Client: The target is a bacterial ImmA/IrrE family metallo-endopeptidase.

Target sequence: MDELTAAIKARELVQRVDVNSIPVRVEPLLAALGCELKVDNDMDPHEAGYCLSKNGAHVIVVNGKDSPERQRFTTFHEMGHIDLKLPSEHAGSPSWSYNKRSANEICCDTYAAEILLPHRFFKPLVDSADIGMAALDNLSEKFEASVTATGSRFASTTNVPCAFVVSENGTVRYTVMSKALREARAWITRGIAVPSGSSTALIRNGQSVKGPQEIAADVWFNDWRRGGVLLEETRYLRNYDQTLTLLWFEDEEVPHESGSDNDEVDDEMGLKELDGILPWPGKRRRR

Starting minibinder: MDEERDLIEKLEESEDKLELIDDYFDYLIFRFYEAVYNNGPLSPEDIEEFAEEWKNLKEYYDESLEKFEELKKEFERERRRRR

Structure prediction before any mutation:
């Protein structure tokens, strides 16, 4: 099972149920999948939920001690296990399948995000938003989703060159790059320390930084040679030593490469290093 | 009115699906880049795996594009009936 299939299956469910409002109501989706939802107030605090299936009937159990937003996400995540027919990965699962288990959980997270933040409703709001943490807060409230889930989907949805970076204990845990940044080969290496010159580092060290701050793009992006200035806005979640960082180019475009070789900036620049290795139909406009 | 609105919605959903698949092409290229530069030598088995994933994405894209073009023609016919 791959993420593309998970996303498509989720969109098909949203369409089949005729979801027509946000926040997305859970009950019609439960009915469409033949699922019952139960809340367990005695669950292990480290476990978010699980699903059980018997004779085509399904029960989703969520941790009642989690926030309502987390319980919603968990519900949709477990719907992914049911609709995609992926094994539920309960606490205490054997570690022999780390990569495969992680892939299945990624698919179920993708499935959940597509339902929680449905593309048809989310995309227009992203396109009309002034990029920043305030936009993430507003969307988080409208969809009843966490700021982390909202920021991740914002970055993956926007046409603007934008990145959402989640760091824990001063180390980058994961990033979401918008399509424009991926096409430009912008890359933040997972596991690096938060850059010391960033406003993210300043905020984590107790500095009072308000609103977006300018930062050179090569502070965040690995091997970045295009120059340019990002706007950086950070939310510090002190209880978890977690920072949520939104990065974007104010002009809504990746900076153009300087110099006389402008024809190397197109899709060829990112692909010349790989041309002789892999067939690439995307060199043509058909992609 | 309801038929035209339904077709517009289907066209938007179909276009969104094509954009999603196109994004996955970019992800596949990015994963290939990472495999070459971060994990060491690329084996023949790795090349075959990437080629198979590429082939599957292309087949899915071509199928989805065909459905999109069908919807587009249907929408244009519906627009003409309403004039």
């Amino acid at each position: 099972m791959d993420e593309l299939t998970a996303a498509i299956k989720a969109r098909e469910l949203v369409q089949r149920v005729d979801v027509n409002s946000i926040p997305v109501r859970v009950e019609p989706l439960l009915a469409a999948l033949g699922c019952e939802l139960k809340v367990d107030n005695d669950m292990d605090p480290h476990e978010a939920g699980y699903c059980l299936s018997k004779n085509g009937a399904h029960v989703i159990v969520v941790n009642g001690k989690d926030s309502p937003e987390r319980q919603r996400f968990t519900t949709f995540h477990e719907m992914g296990h049911i609709d995609l027919k992926l094994p539920s990965e309960h606490a205490g699962s054997p570690s022999w399948s780390y990569n495969k288990r992680s892939a299945n959980e990624i698919c179920c997270d993708t499935y959940a995000a597509e339902i929680l933040l449905p593309h048809r409703f989310f995309k227009p709001l992203v396109d009309s938003a002034d990029i920043g943490m305030a936009a993430l807060d507003n969307l988080s409230e409208k969809f009843e989703a966490s700021v982390t889930a909202t920021g991740s989907r914002f970055a993956s949805t926007t046409n603007v060159p934008c990145a959402f970076v989640v760091s824990e204990n001063g180390t980058v845990r994961y990033t979401v790059m918008s399509k424009a940044l991926r096409e430009a080969r912008a890359w933040i290496t997972r596991g690096i320390a938060v850059p010391s010159g960033s406003s993210t580092a300043l905020i984590r060290n107790g500095q009072s930084v308000k609103g977006p701050q300018e930062i050179a793009a090569d502070v965040w992006f690995n091997d970045w040679r295009r120059g340019g200035v990002l706007l950086e806005e950070t939310r510090y979640l002190r209880n978890y030593d977690q920072t949520l960082t939104l990065l974007w180019f104010e002009d809504e475009e990746v900076p153009h490469e300087s110099g006389s070789d402008n024809d190397e900036v197109d899709d060829e620049m990112g692909l010349k290093e790989l041309d002789g290795i892999l067939p690439w139909p995307g060199k043509r406009r058909r992609r | 009115m309801d038929e035209e609105r339904d077709l517009i919605e289907k066209l938007e959903e179909s276009e969104d699906k094509l954009e999603l698949i196109d994004d996955y092409f970019d992800y596949l290229i990015f994963r290939f880049y990472e495999a070459v530069y971060n994990n060491g030598p690329l084996s023949p088995e790795d090349i075959e795996e990437f080629a198979e994933e590429w082939k599957n994405l292309k087949e899915y894209y071509d199928e989805s594009l065909e459905k999109f073009e069908e919807l587009k023609k249907e929408f244009e016919r519906e627009r003409r009936r309403r004039r």

Consultant: All structures and binding effects here are computer predictions, not measurements.

Client: What does Y to R at position 61 of the binder do?

Consultant: Y61, in helix 2, has no lasting target contact. Computed binding stays about level, so the starting design remains our reference. R61 finds no partner either, although the binder shifts and its L11 and E15 reach target W280 and K283.

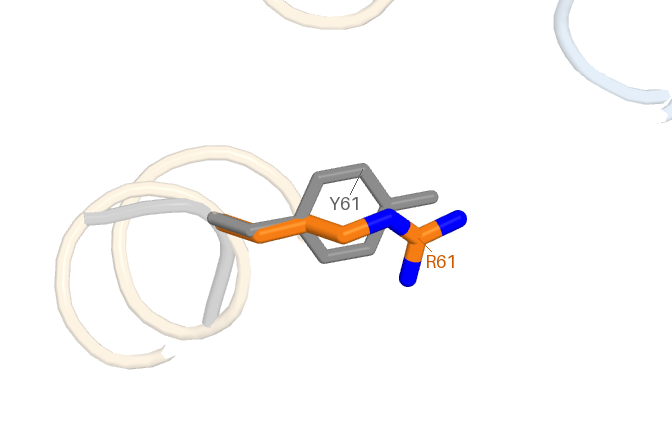
Y to R at position 61, old side chain gray and new orange, with no target residue (blue in close-ups) near enough to draw. Here and below, any dashes link polar atoms that lie close in one sampled model; the text goes by what most predictions agree on, which may be fewer bonds.

Client: What about D to L at position 16 with L to K at position 20?

Consultant: In helix 1, D16 grazes target R11, while L20 rests against target L4 and R11. Computed binding goes down sharply, and the reference stays. No reliable binding arrangement emerges. Lysine may suit neither hydrophobic L4 nor positive R11, but losing D16 could also matter.

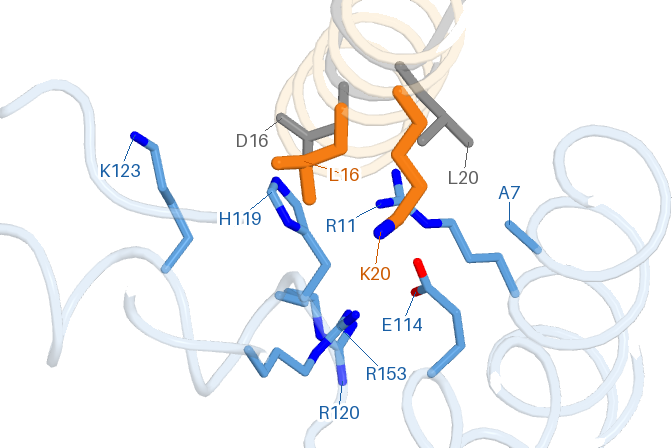
D to L at position 16 and L to K at position 20, overlaid on the earlier pose near target A7, R11 and H119.

Client: And Y to R at position 37 with W to Y at position 54?

Consultant: Y37, in helix 1, has no regular partner; W54, in helix 2, lies against target W280. This variant outperforms in silico and becomes the reference. In a shifted pose, R37 meets target W187 and forms a salt bridge with D223, while Y54 touches target L278. The charge pair plausibly helps, though neither mutation is isolated.

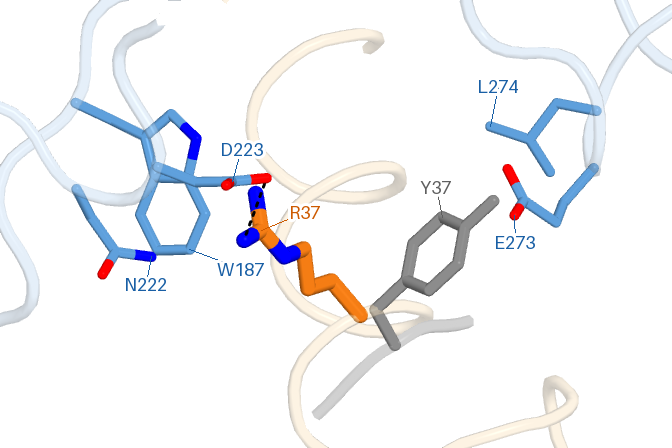
Y to R at position 37, with target W187, N222 and D223.

Client: How about R to E at position 37 and N to W at position 56?

Consultant: R37 holds target W187 and D223; N56, in helix 2, brushes target D2. Predicted binding is essentially unchanged, so neither mutation is kept. E37 loses those contacts, while W56 settles against target M1 and L4. New hydrophobic contact may offset the lost salt bridge.

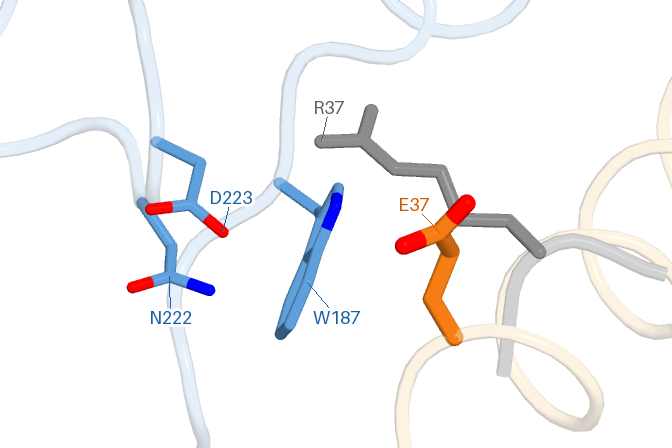
R to E at position 37, with target W187, N222 and D223.

Client: What happens with Y to F at position 60?

Consultant: Y60, in helix 2, touches target L4 and hydrogen-bonds to T5. The variant performs similarly in silico, and Y60 stays. F60 contacts target M1 and L4, suggesting that the hydroxyl's hydrogen bond is dispensable.

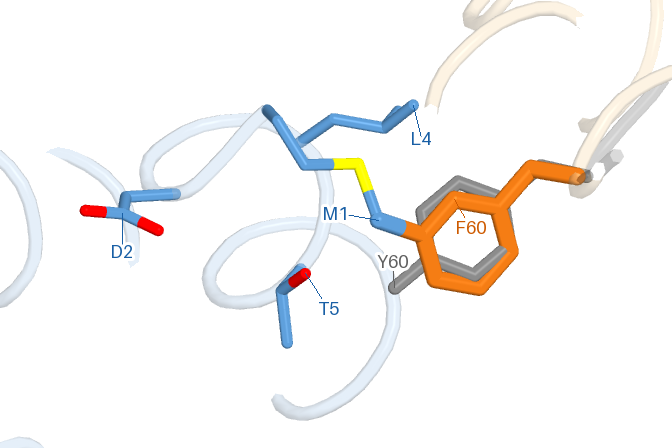
Y to F at position 60, with target M1, L4 and T5.

Client: And E to R at position 9?

Consultant: E9, in helix 1, skims target R120 and lies near acidic D18 in the starting complex. Computed binding goes up, making this the reference. R9 forms a salt bridge with target D18, which probably outweighs having positive R120 nearby. Binder Y60 also regains contact with target I8.

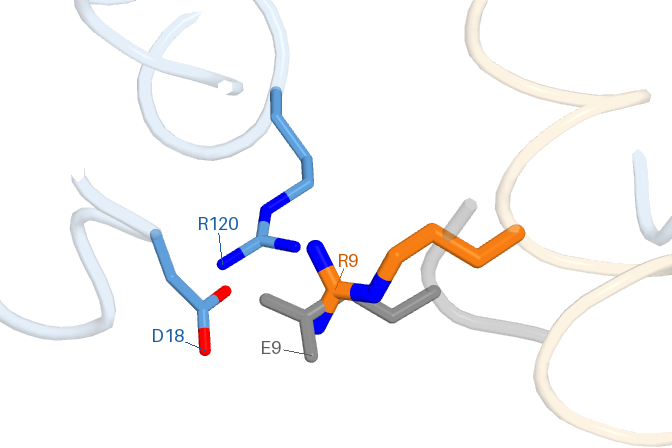
E to R at position 9, with target D18 and R120.

Client: What about R to K at position 9, D to N at position 16 and Y to L at position 54?

Consultant: R9 pairs with target D18. D16 touches target H119 and makes a backbone hydrogen bond with R11, while Y54 currently lacks a stable partner. This is a poorer predicted binder, so the reference holds. K9 and L54 make no persistent contact, and N16 only grazes R11. The losses at positions 9 and 16 are likely causes, but cannot be separated.

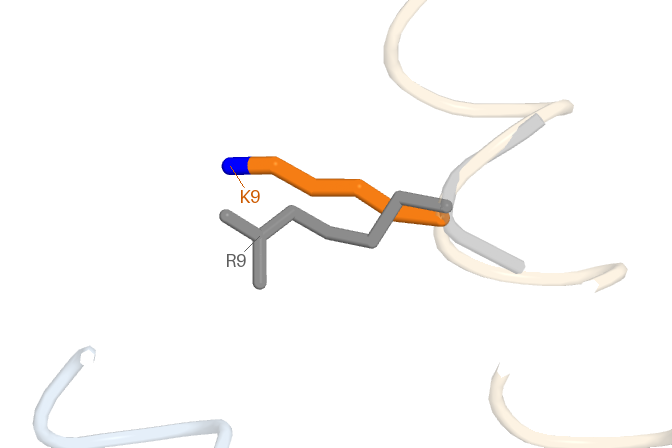
R to K at position 9, with no target residue near enough to draw.

Client: Suppose we combine E to F at position 13, E to D at position 19 and F to Y at position 30?

Consultant: All sit in helix 1. E13 touches target Q15, E19 pairs with target R285, and F30 nestles among target M177, R182, A186 and W187. The variant is expected to be a stronger binder and becomes the reference.

F13 spreads across target R11, E12 and Q15. D19 touches target K283 and pairs with R286. Y30 leans on target R182 and hydrogen-bonds to the A186 backbone. Broader packing at 13 and that hydrogen bond may both contribute, although the pose shifts and binder D22 loses its bridge to target K179.

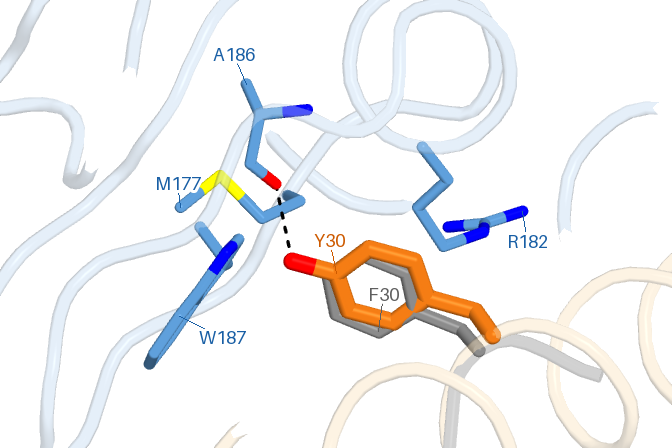
F to Y at position 30, with target M177, R182, A186 and W187.

Client: What does K to R at position 72 do?

Consultant: K72, in helix 2, hardly reaches target R286. Computed binding holds steady, and K72 is retained. R72 has no consistent contact, so this seems a conservative swap at the periphery.

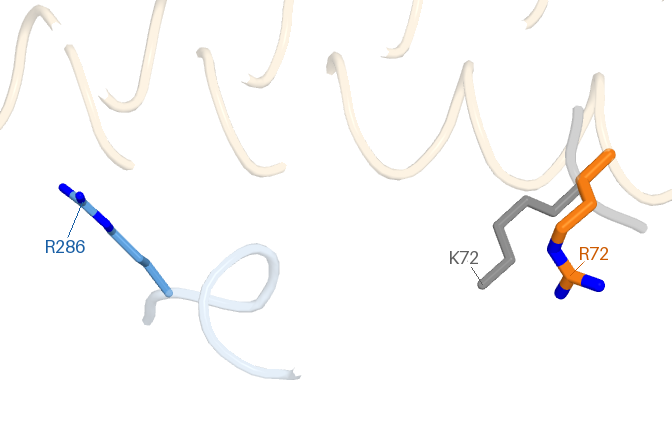
K to R at position 72, with target R286.

Client: And L to Y at position 18?

Consultant: L18, in helix 1, rests on target R286. The variant underperforms in silico and is dropped. Y18 loses that contact and the binder moves, gaining polar contacts elsewhere. Perhaps the larger ring fits poorly in leucine's place.

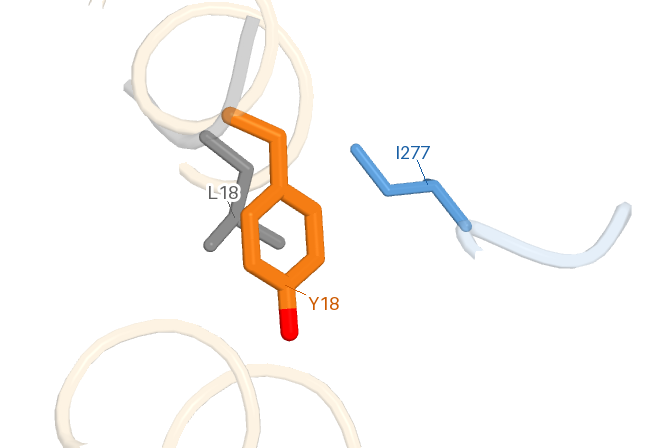
L to Y at position 18, with target I277.

Client: How about R to I at position 37, K to L at position 58 and Y to W at position 60?

Consultant: R37 engages target W187 and D223. In helix 2, K58 brushes target W280, and Y60 covers target L4 and I8. This is a far poorer predicted binder, leaving the reference in place. I37 keeps W187 but loses the salt bridge, L58 has no partner, and W60 touches target L4, T5 and I8. Since an earlier variant loses that bridge without a net penalty, bulky W60 or the other changes may share responsibility.

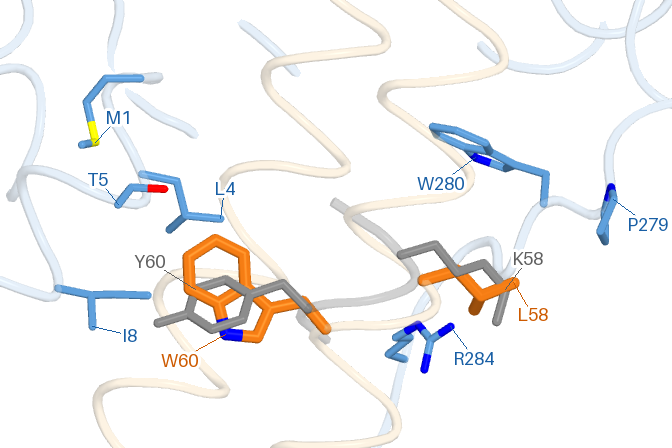
Y to W at position 60 and K to L at position 58, with target L4, T5, I8 and W280.

Client: What about F to L at position 25?

Consultant: F25, in helix 1, lies against target W280. Predicted binding is comparable, and F25 stays. L25 loses the contact, while binder D22 regains its bridge to target K179, possibly compensating.

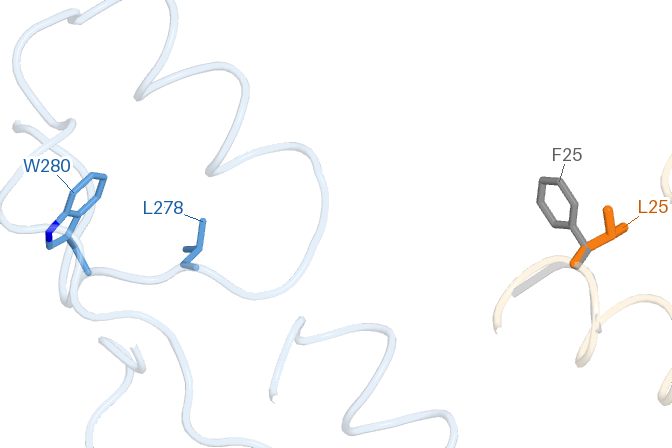
F to L at position 25, with target L278 and W280.

Client: And F to I at position 32?

Consultant: F32, in helix 1, makes no sustained target contact. Computed binding goes up, and I32 joins the reference. The pose shifts, but I32 has no partner either, so the contacts do not explain the gain.

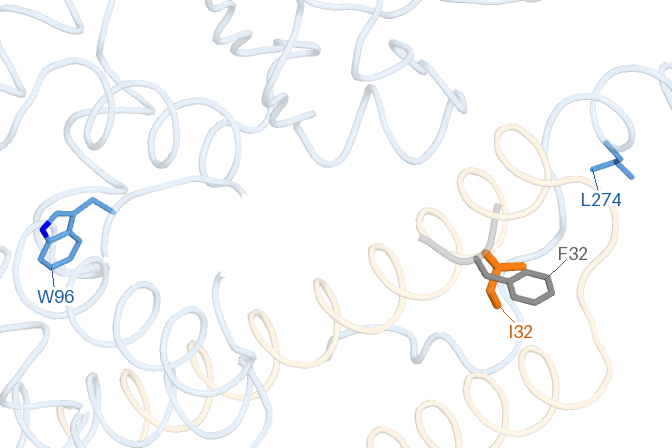
F to I at position 32, with target W96 and L274.

Client: What happens with D to S at position 26, Y to R at position 27 and Y to S at position 60?

Consultant: In helix 1, D26 sits near acidic target E183, and Y27 grazes target R182. Y60 covers target L4 and I8. The combination outperforms in silico and becomes the reference. With the pose shifted, S26 touches target K179 and hydrogen-bonds to R182. R27 lies against R182 despite their like charges, and S60 scarcely reaches L4. Relieving repulsion from E183 is a plausible reason, though no single mutation can take the credit.

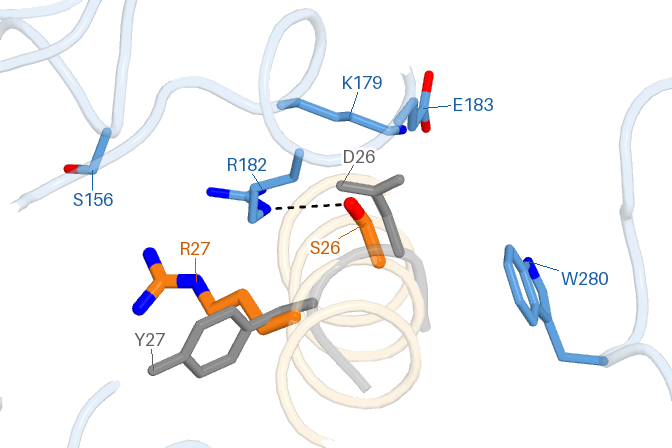
D to S at position 26 and Y to R at position 27, with target K179, R182 and E183.

Client: Which design is best overall?

Consultant: This reference, a far better predicted binder than the start, carries R9, F13, D19, S26, R27, Y30, I32, R37, Y54 and S60.

Its sequence: MDEERDLIRKLEFSEDKLDLIDDYFSRLIYRIYEAVRNNGPLSPEDIEEFAEEYKNLKESYDESLEKFEELKKEFERERRRRR

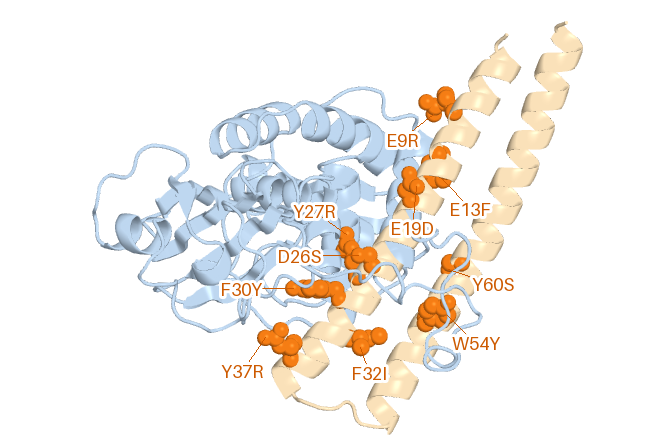
The final complex, target pale blue and binder pale orange, with side chains that differ from the start as orange spheres.

Client: So what does this target want from a binder?

Consultant: The predictions favor an interface carried mainly by helix 1. Single mutations support arginine at 9, facing target D18, leucine over tyrosine at 18, and isoleucine over phenylalanine at 32.

Combined mutations suggest, less certainly, an aromatic at 13 across target R11, E12 and Q15, aspartate at 16 beside H119, and leucine at 20 against L4, A7 and R11. They also favor a small neutral polar residue at 26 near target R182, tyrosine at 30 for the A186 backbone, and arginine at 37 for W187 and D223. Position 60 need not be aromatic.

The predictions argue against acidic side chains facing target D18 or E183, and suggest caution with replacing binder D16, putting a charge at 20, or combining tryptophan at 60 with hydrophobic residues at 37 and 58.